# Shaping a minibinder for a bacterial response regulator

The target is the winged-helix DNA-binding domain of a bacterial response regulator. The site includes a polar stretch, a loop bearing aromatic side chains and a largely hydrophobic helical face.

Target sequence: MDIPGRRARVNGVDVDLTKREFDLLAVLAEHKTAVLSRAQLLELVWGYDFAADTNVVDVFIGYLRRKLEAGGGPRLLHTVRGVGFVLRMQ

The starting binder has 93 residues and meets the target through helices 2 and 3.

Starting sequence: MTLEEFLEEFAREAEKLLENAGEQAASGSVSAALNFPQDKLEVYLDKLFELLRSRGASKEETREYARRFLAIFADFMRRLEEKLRRAAAAAAQ

A model of the two together, with the target as the first chain:
């Protein structure tokens, strides 16, 4: 992953992400192994400091996951029920 | 501008982007062709949250309008993807 160049690759293939999808991935990659809550992701990615009970994060996690897995790549985005989301290779 | 008027404007802009989608897709990649209109509409989410904040919207109002916005967004994305996949299939035949 190349954050300054805003480039993401899976299995050596470039993945085309929107600005928000890339920002979401970058935040998760910077905090790998940490499970980030919806409230944390809203603040870090969208700059919101209010209620975590919107489905904004869930929708964009879905778009991001689909694009990352489209080429048959590994499942990188994991949902931790009741807690949030994490980026890991397992 | 009211929250209702904002959603109506967003829906109209999404329809315009959908109409123009084939004109914007030069690469032939459906994934890449989706990103340009998606990027355009993602800006509206920022505007929605700015509007909600400036009006002092409650948590309940924020959740309601965000859900409605995302429903319109998801419908647009589904229709756009279908349109682009049909165009790619037609070009291959």
């Amino acid at each position: 992953m190349d954050i300054p160049g805003r480039r993401a690759r899976v299995n050596g293939v470039d993945v085309d992400l929107t600005k928000r999808e890339f920002d979401l991935l970058a935040v998760l990659a910077e905090h790998k192994t940490a499970v980030l809550s919806r409230a944390q992701l809203l603040e870090l990615v969208w700059g919101y400091d209010f209620a975590a009970d919107t489905n904004v994060v869930d929708v964009f996690i879905g778009y991001l996951r689909r694009k990352l897995e489209a080429g048959g790549g590994p499942r990188l985005l994991h949902t931790v029920r009741g807690v949030g989301f994490v980026l890991r290779m397992q | 501008m009211t929250l209702e008027e904002f959603l109506e404007e967003f829906a109209r802009e999404a329809e315009k982007l959908l109409e123009n989608a084939g004109e914007q897709a030069a690469s032939g990649s459906v994934s890449a062709a989706l990103n340009f209109p998606q990027d355009k509409l993602e800006v509206y989410l920022d505007k929605l949250f700015e509007l909600l904040r400036s009006r002092g919207a409650s948590k309940e109002e924020t959740r309601e309008y965000a859900r409605r916005f995302l429903a319109i967004f998801a419908d647009f994305m589904r229709r756009l993807e279908e349109k682009l996949r049909r165009a790619a299939a037609a070009a291959a035949q």

All structures and binding outcomes here are computed, not measured. Each variant is built on, and compared with, the best design so far, called the template. Substitutions are always in the binder.

## Helix 2 and the target's aromatic loop

What is the expected outcome of combining F49I, R53N and A66H? In helix 2, Phe49 rests on target Tyr48, Phe50 and Val56, and Arg53 grazes target Asp49. In helix 3, Ala66 touches target Thr54.

Prediction: Likely comparable to the template, which stays. Ile49 loses target Val56, but Asn53 reaches target Phe50 and His66 hydrogen-bonds to target Tyr48. Gains and losses may cancel.

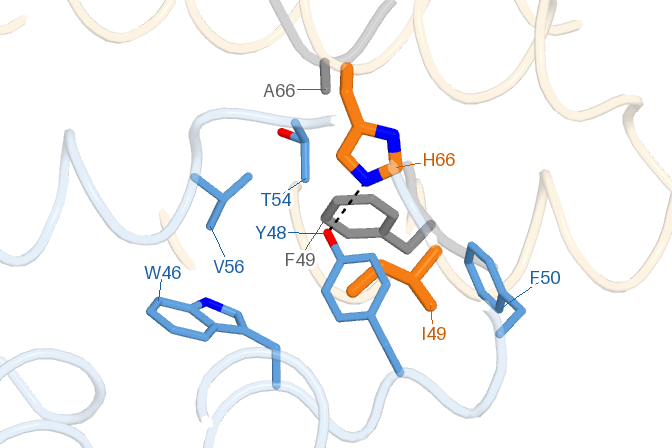
F49I and A66H near target Tyr48, Phe50, Thr54 and Val56, with old side chains gray, new ones orange and target residues blue. Only one of the repeated predictions is pictured each time, with dashes for its possible hydrogen bonds; the text follows the consensus of the predictions, so the two can differ.

Does the L51M variant lose affinity? Leu51, in helix 2, has no lasting contact with the target.

Prediction: No, affinity is about preserved, and the template stays. Met51 also makes no steady contact, so this hydrophobic exchange probably matters little.

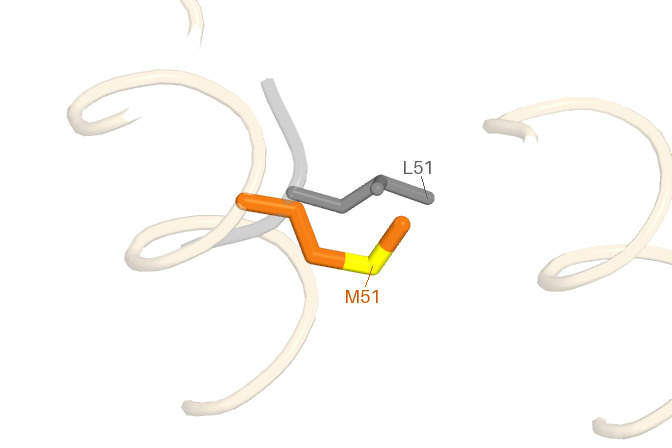
L51M, with no target residue near enough to draw.

## The polar stretch around target Thr18

Is the variant with S31Q, A32L, E42R and E81H a weaker or stronger partner? In helix 2, Ser31 and Ala32 brush target Asp16, while Glu42 hydrogen-bonds to target Thr18 and the Arg20 backbone and lies against Phe60. Glu81, in helix 3, grazes target Arg66.

Prediction: Much weaker, it appears, and the variant is dropped. No reliable binding arrangement emerges. E42R is a plausible cause, since it puts a long cation where a carboxylate accepted hydrogen bonds, but it is not tested alone.

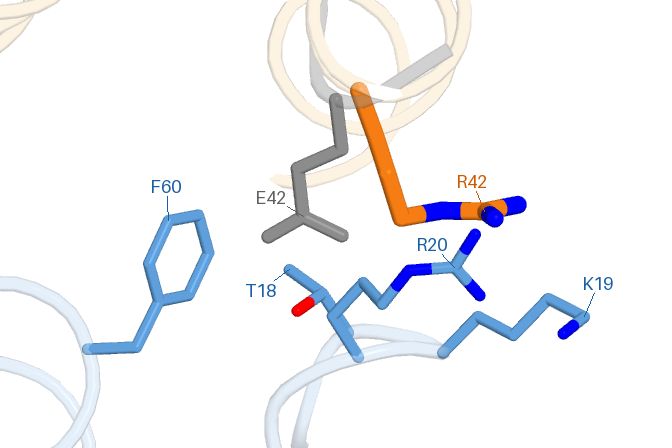
E42R overlaid on the template's pose, near target Thr18, Lys19, Arg20 and Phe60.

What effect should N35D have on binding? Asn35, in helix 2, touches target Thr18 and hydrogen-bonds to target Lys67 and the Asp16 backbone.

Prediction: Essentially none, so the template stays. Asp35 forms a salt bridge with target Lys67, but loses the backbone bond and sits near the like charge of target Glu21, which may offset the gain.

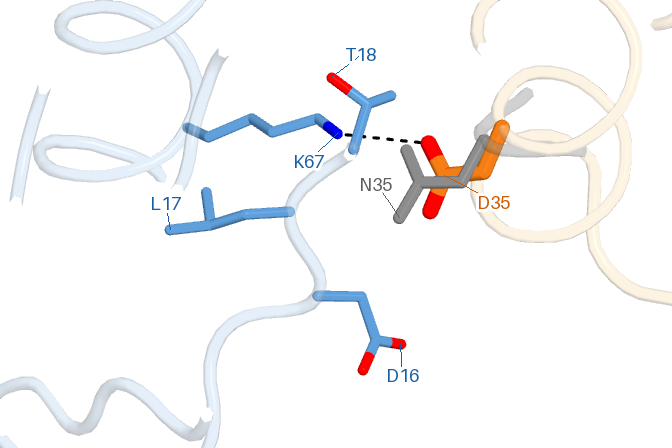
N35D beside target Asp16, Thr18 and Lys67.

Do Q38H, A66L and A74F together help or hurt? Gln38, in helix 2, lies on target Thr18 and hydrogen-bonds to target Glu21 and Lys67. In helix 3, Ala66 touches target Thr54 and Ala74 just reaches target Tyr63.

Prediction: They hurt, and are set aside. His38 contacts target Thr18 and Tyr63 but makes neither hydrogen bond. Leu66 meets target Phe50, and Phe74 meets target Val59. The added packing may not repay the lost polar bonds, though no single substitution can be blamed.

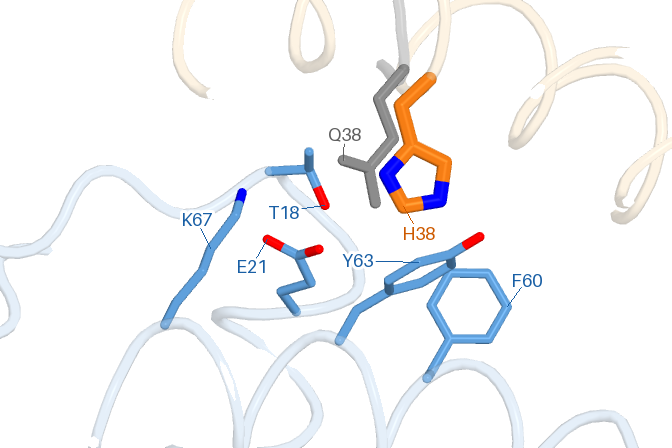
Q38H among target Thr18, Glu21, Tyr63 and Lys67.

## Along the two contacting helices

Will the R53T variant bind worse? Arg53, late in helix 2, only skims target Asp49.

Prediction: No, about equally, and the template stays. Thr53 merely brushes target Tyr48 and Phe50, so one marginal contact seems to replace another.

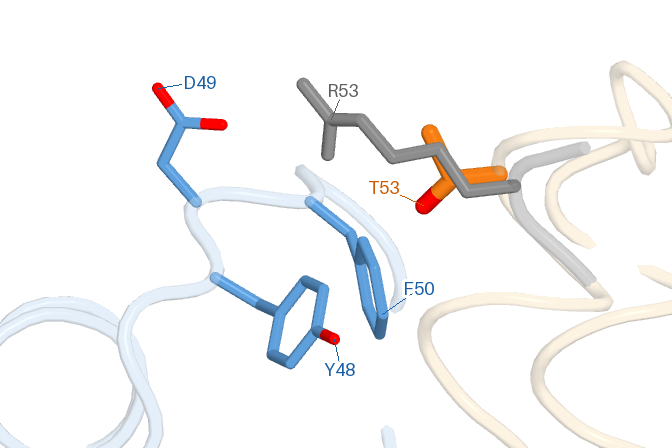
R53T near target Tyr48, Asp49 and Phe50.

How should A32K, D39S and L45I, all in helix 2, fare together? Ala32 grazes target Asp16. Asp39 touches target Thr18 and hydrogen-bonds to the Lys19 backbone. Leu45 sits against target Trp46, Val56 and Phe60.

Prediction: Likely on a par with the template, which stays. Lys32 settles against target Asp16, Ser39 loses the hydrogen bond, and Ile45 keeps the two aromatic partners. The Asp39 bond appears dispensable in this combination.

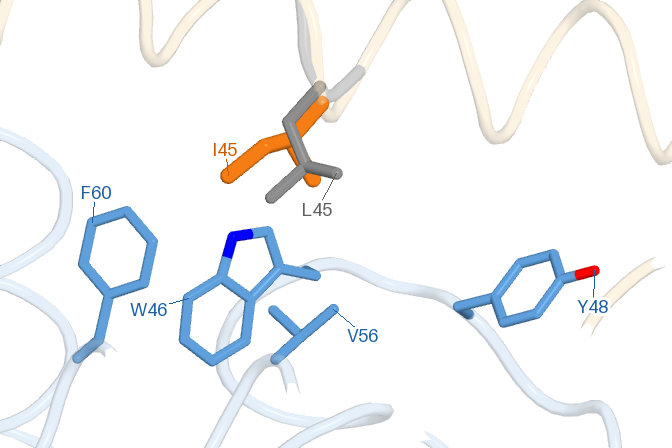
L45I facing target Trp46, Tyr48, Val56 and Phe60.

Does E61Q cost any affinity? Glu61, in helix 3, makes no steady target contact.

Prediction: No, affinity holds roughly level, and the template stays. Gln61 is also out of contact, probably leaving the charge here unimportant.

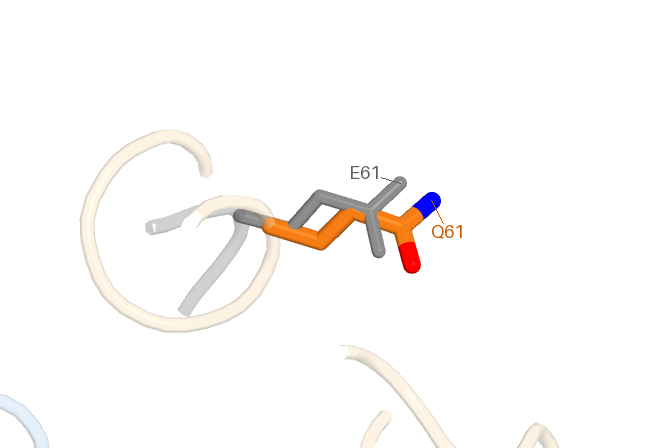
E61Q, with no target residue within drawing range.

## Helix 3 and the hydrophobic face

Do A11R, R67A and A74R make a weaker or stronger partner? Ala11, in helix 1, is off the interface. In helix 3, Arg67 grazes target Asn55 and Ala74 grazes target Tyr63.

Prediction: Stronger, it appears, and this variant becomes the template. Arg74 lies against target Val59, while Arg11 and Ala67 make no steady contact. Elsewhere, Phe49 gains target Leu42 and Trp46, Arg53 bonds to the target Gly47 backbone, and Gln38 loses its bond to target Lys67. Arginine may suit position 74 because its stem can pack while its charged tip stays in water, but credit belongs to the trio.

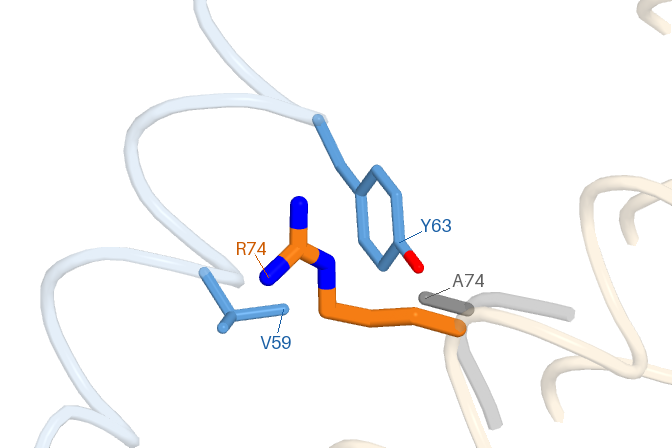
A74R beside target Val59 and Tyr63.

What should L70W do to binding? Leu70, in helix 3, nestles against target Asn55, Val56 and Val59.

Prediction: It is expected to diminish binding sharply, and is discarded. Trp70 keeps target Val56 but trades the other two for Phe60, which binder Leu45 no longer touches. The bulky indole probably disrupts a spot that fits leucine closely.

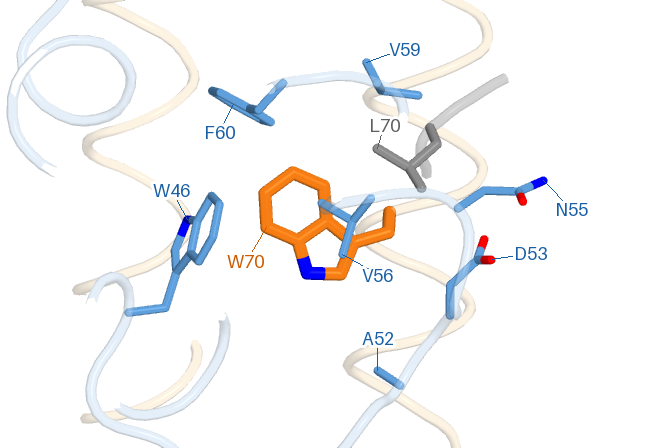
L70W among target Asn55, Val56, Val59 and Phe60.

Does combining Q38M, L45P and K59S help or hurt? Gln38 touches target Thr18 and bonds to target Glu21, and Leu45 lies on target Trp46, Val56 and Phe60. Lys59, early in helix 3, rests on target Ala51.

Prediction: It hurts severely, so the template stays. The model finds no convincing placement for the binder. Proline could distort helix 2 at its hydrophobic center, and methionine cannot replace glutamine's hydrogen bonding, but their effects are not separated.

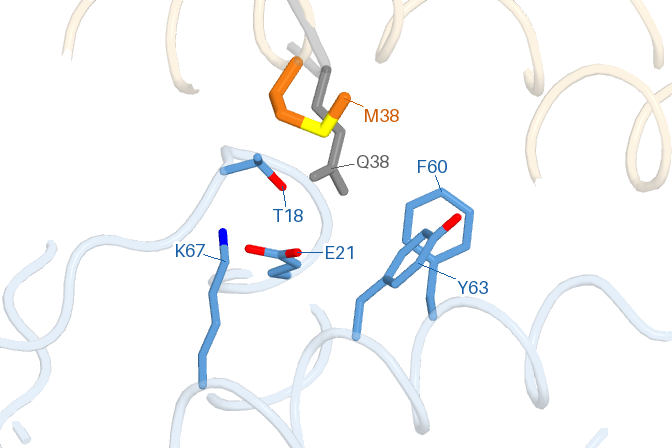
Q38M overlaid on the template's pose, near target Thr18, Glu21, Tyr63 and Lys67.

Will R63E, A66F and R74Y, all in helix 3, make binding worse? Arg63 now only skims target Asp53 and Thr54, Ala66 touches target Thr54, and Arg74 lies on target Val59.

Prediction: Yes, worse, and the template stays. Glu63 bonds to the target Asp53 backbone, Phe66 contacts target Tyr48, Phe50, Thr54 and Val56, and Tyr74 meets target Tyr63. Yet binder Glu42 loses its hydrogen bonds to target Thr18 and Arg20. The new bulk may shift the binder, gaining contacts at one end at the other's expense.

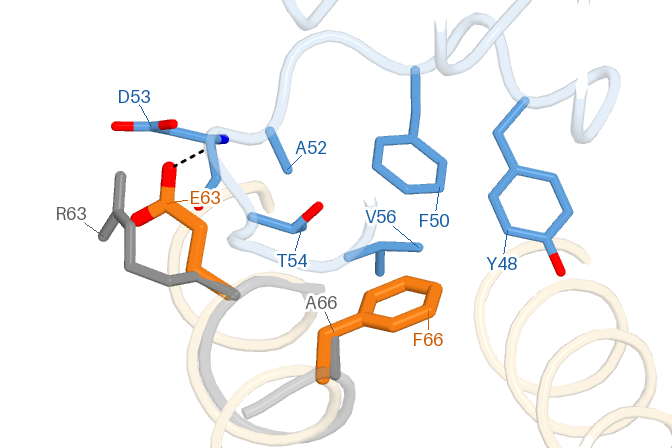
A66F and R63E near target Tyr48, Phe50, Asp53, Thr54 and Val56.

## The rim and the binder's loops

What outcome is expected from P37F? Pro37, in helix 2, has no stable contact with the target.

Prediction: Likely improved, making this the new template. Phe37 makes no steady contact either, but neighboring Gln38 now reaches target Tyr63, and Glu42 is no longer close to the like charge of target Glu21. The effect seems indirect, perhaps because removing proline lets the helix settle differently.

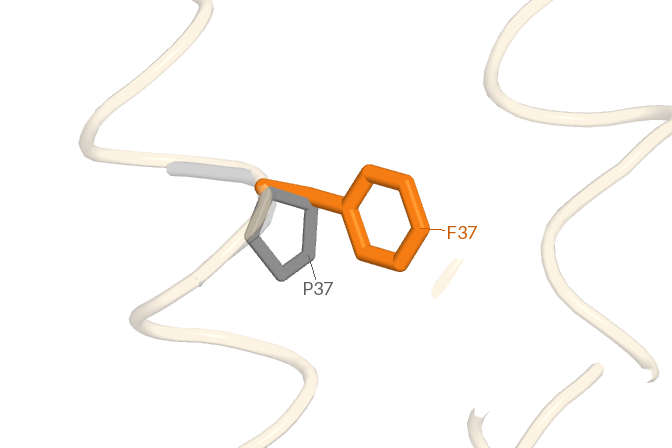
P37F, with no target residue close enough to show.

Does the T62V variant lose affinity? Thr62, in helix 3, sits against target Phe50 and Ala52.

Prediction: No, it stays about the same, and the template is kept. The similarly shaped Val62 retains both contacts, suggesting that the hydroxyl adds little in this template.

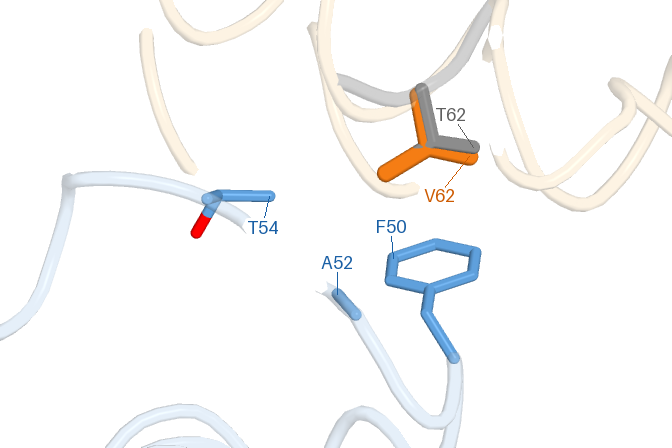
T62V beside target Phe50, Ala52 and Thr54.

Is a variant carrying S31Q, D39S, G56R and A66L weaker or stronger? Ser31 in helix 2 and Gly56 in a loop lack steady contacts. Asp39 touches target Thr18 and bonds to the Lys19 backbone, and Ala66 touches target Thr54.

Prediction: Stronger, it appears, and all four are carried forward. Leu66 spans target Thr54 and Val56, Gln31 brushes target Lys67, Ser39 loses the hydrogen bond, and Arg56 makes no lasting contact. Leucine's extra packing may help, but A66L also appeared in a variant predicted to be weaker, so context matters.

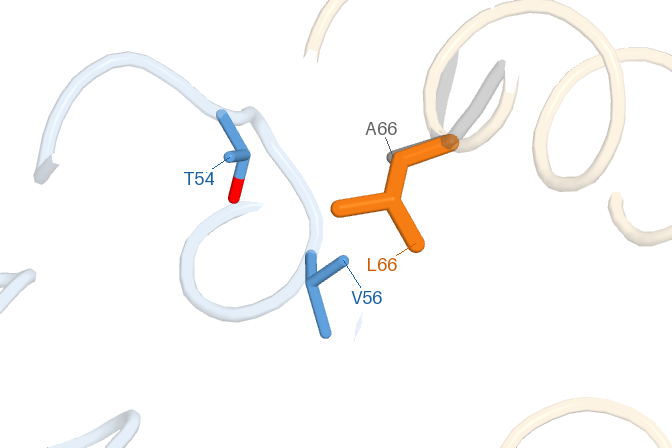
A66L against target Thr54 and Val56.

What effect should G28M, L51M and K59P have together? Gly28, in a loop, and Leu51 are off the interface, while Lys59 rests on target Ala51.

Prediction: They are expected to enhance binding, and are adopted. Neither methionine holds a contact and Pro59 only grazes target Ala51. However, binder Leu52 and Arg53 now meet target Tyr48, and Arg56 meets target Phe50, while Leu66 loses target Val56. Proline, often tolerated at a helix's start, may reposition the preceding loop. L51M alone was neutral earlier, and the other two are not isolated.

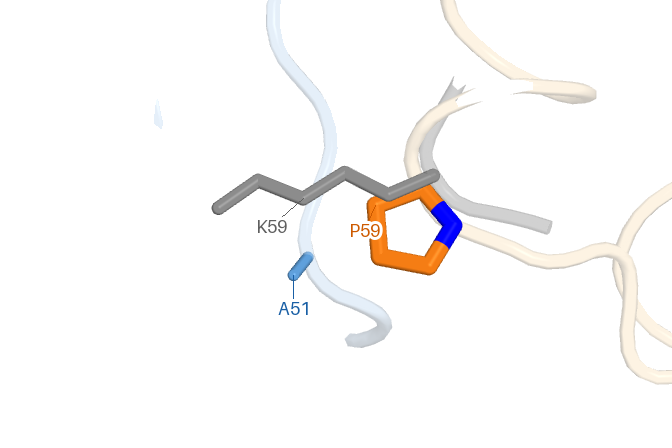
K59P next to target Ala51.

## The whole interface

This last variant is the best overall, with a confidently modelled interface and a predicted outcome far better than the starting design's. It carries A11R, G28M, S31Q, P37F, D39S, L51M, G56R, K59P, A66L, R67A and A74R.

Final sequence: MTLEEFLEEFRREAEKLLENAGEQAASMSVQAALNFFQSKLEVYLDKLFEMLRSRRASPEETREYLARFLAIFRDFMRRLEEKLRRAAAAAAQ

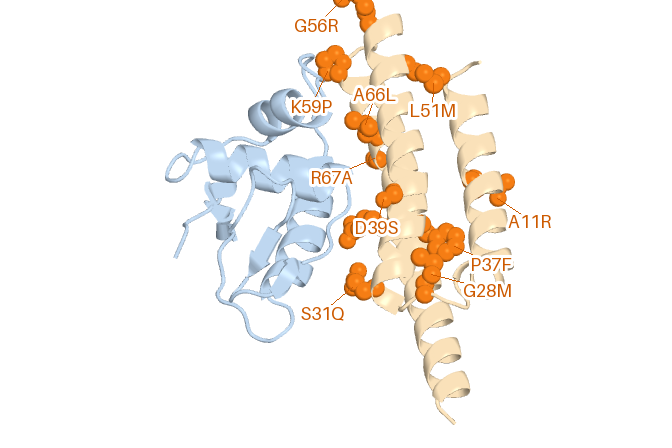
The final complex, with the target pale blue, the binder pale orange and side chains that differ from the start as orange spheres.

The predictions favor a hydrophobic center of well-matched size. Binder Leu45 and Phe49 cover target Trp46 and its neighbors, Leu70 fits against target Val56 and Val59, and Phe73 meets target Phe60 and Tyr63. Isoleucine appears tolerated at 45 or 49.

At the polar stretch, they favor keeping hydrogen-bonding side chains: binder Gln38 toward target Glu21, Glu42 toward target Thr18 and the Arg20 backbone, and Asn or Asp at 35 toward target Lys67. Binder Asp46 and Glu81 form salt bridges with target Arg20 and Arg66, respectively.

Around the rim, the favored design has Leu66 and Arg74, with binder Leu52, Arg53 and Arg56 lying on target Tyr48 and Phe50. Positions with little direct contact can matter too, as replacing Pro37 shows.

The clearest thing to avoid is tryptophan at binder position 70. With less certainty, because they came in combinations, the predictions also disfavor arginine at 42, proline at 45, replacing Gln38, and large aromatic rings at 66 or 74.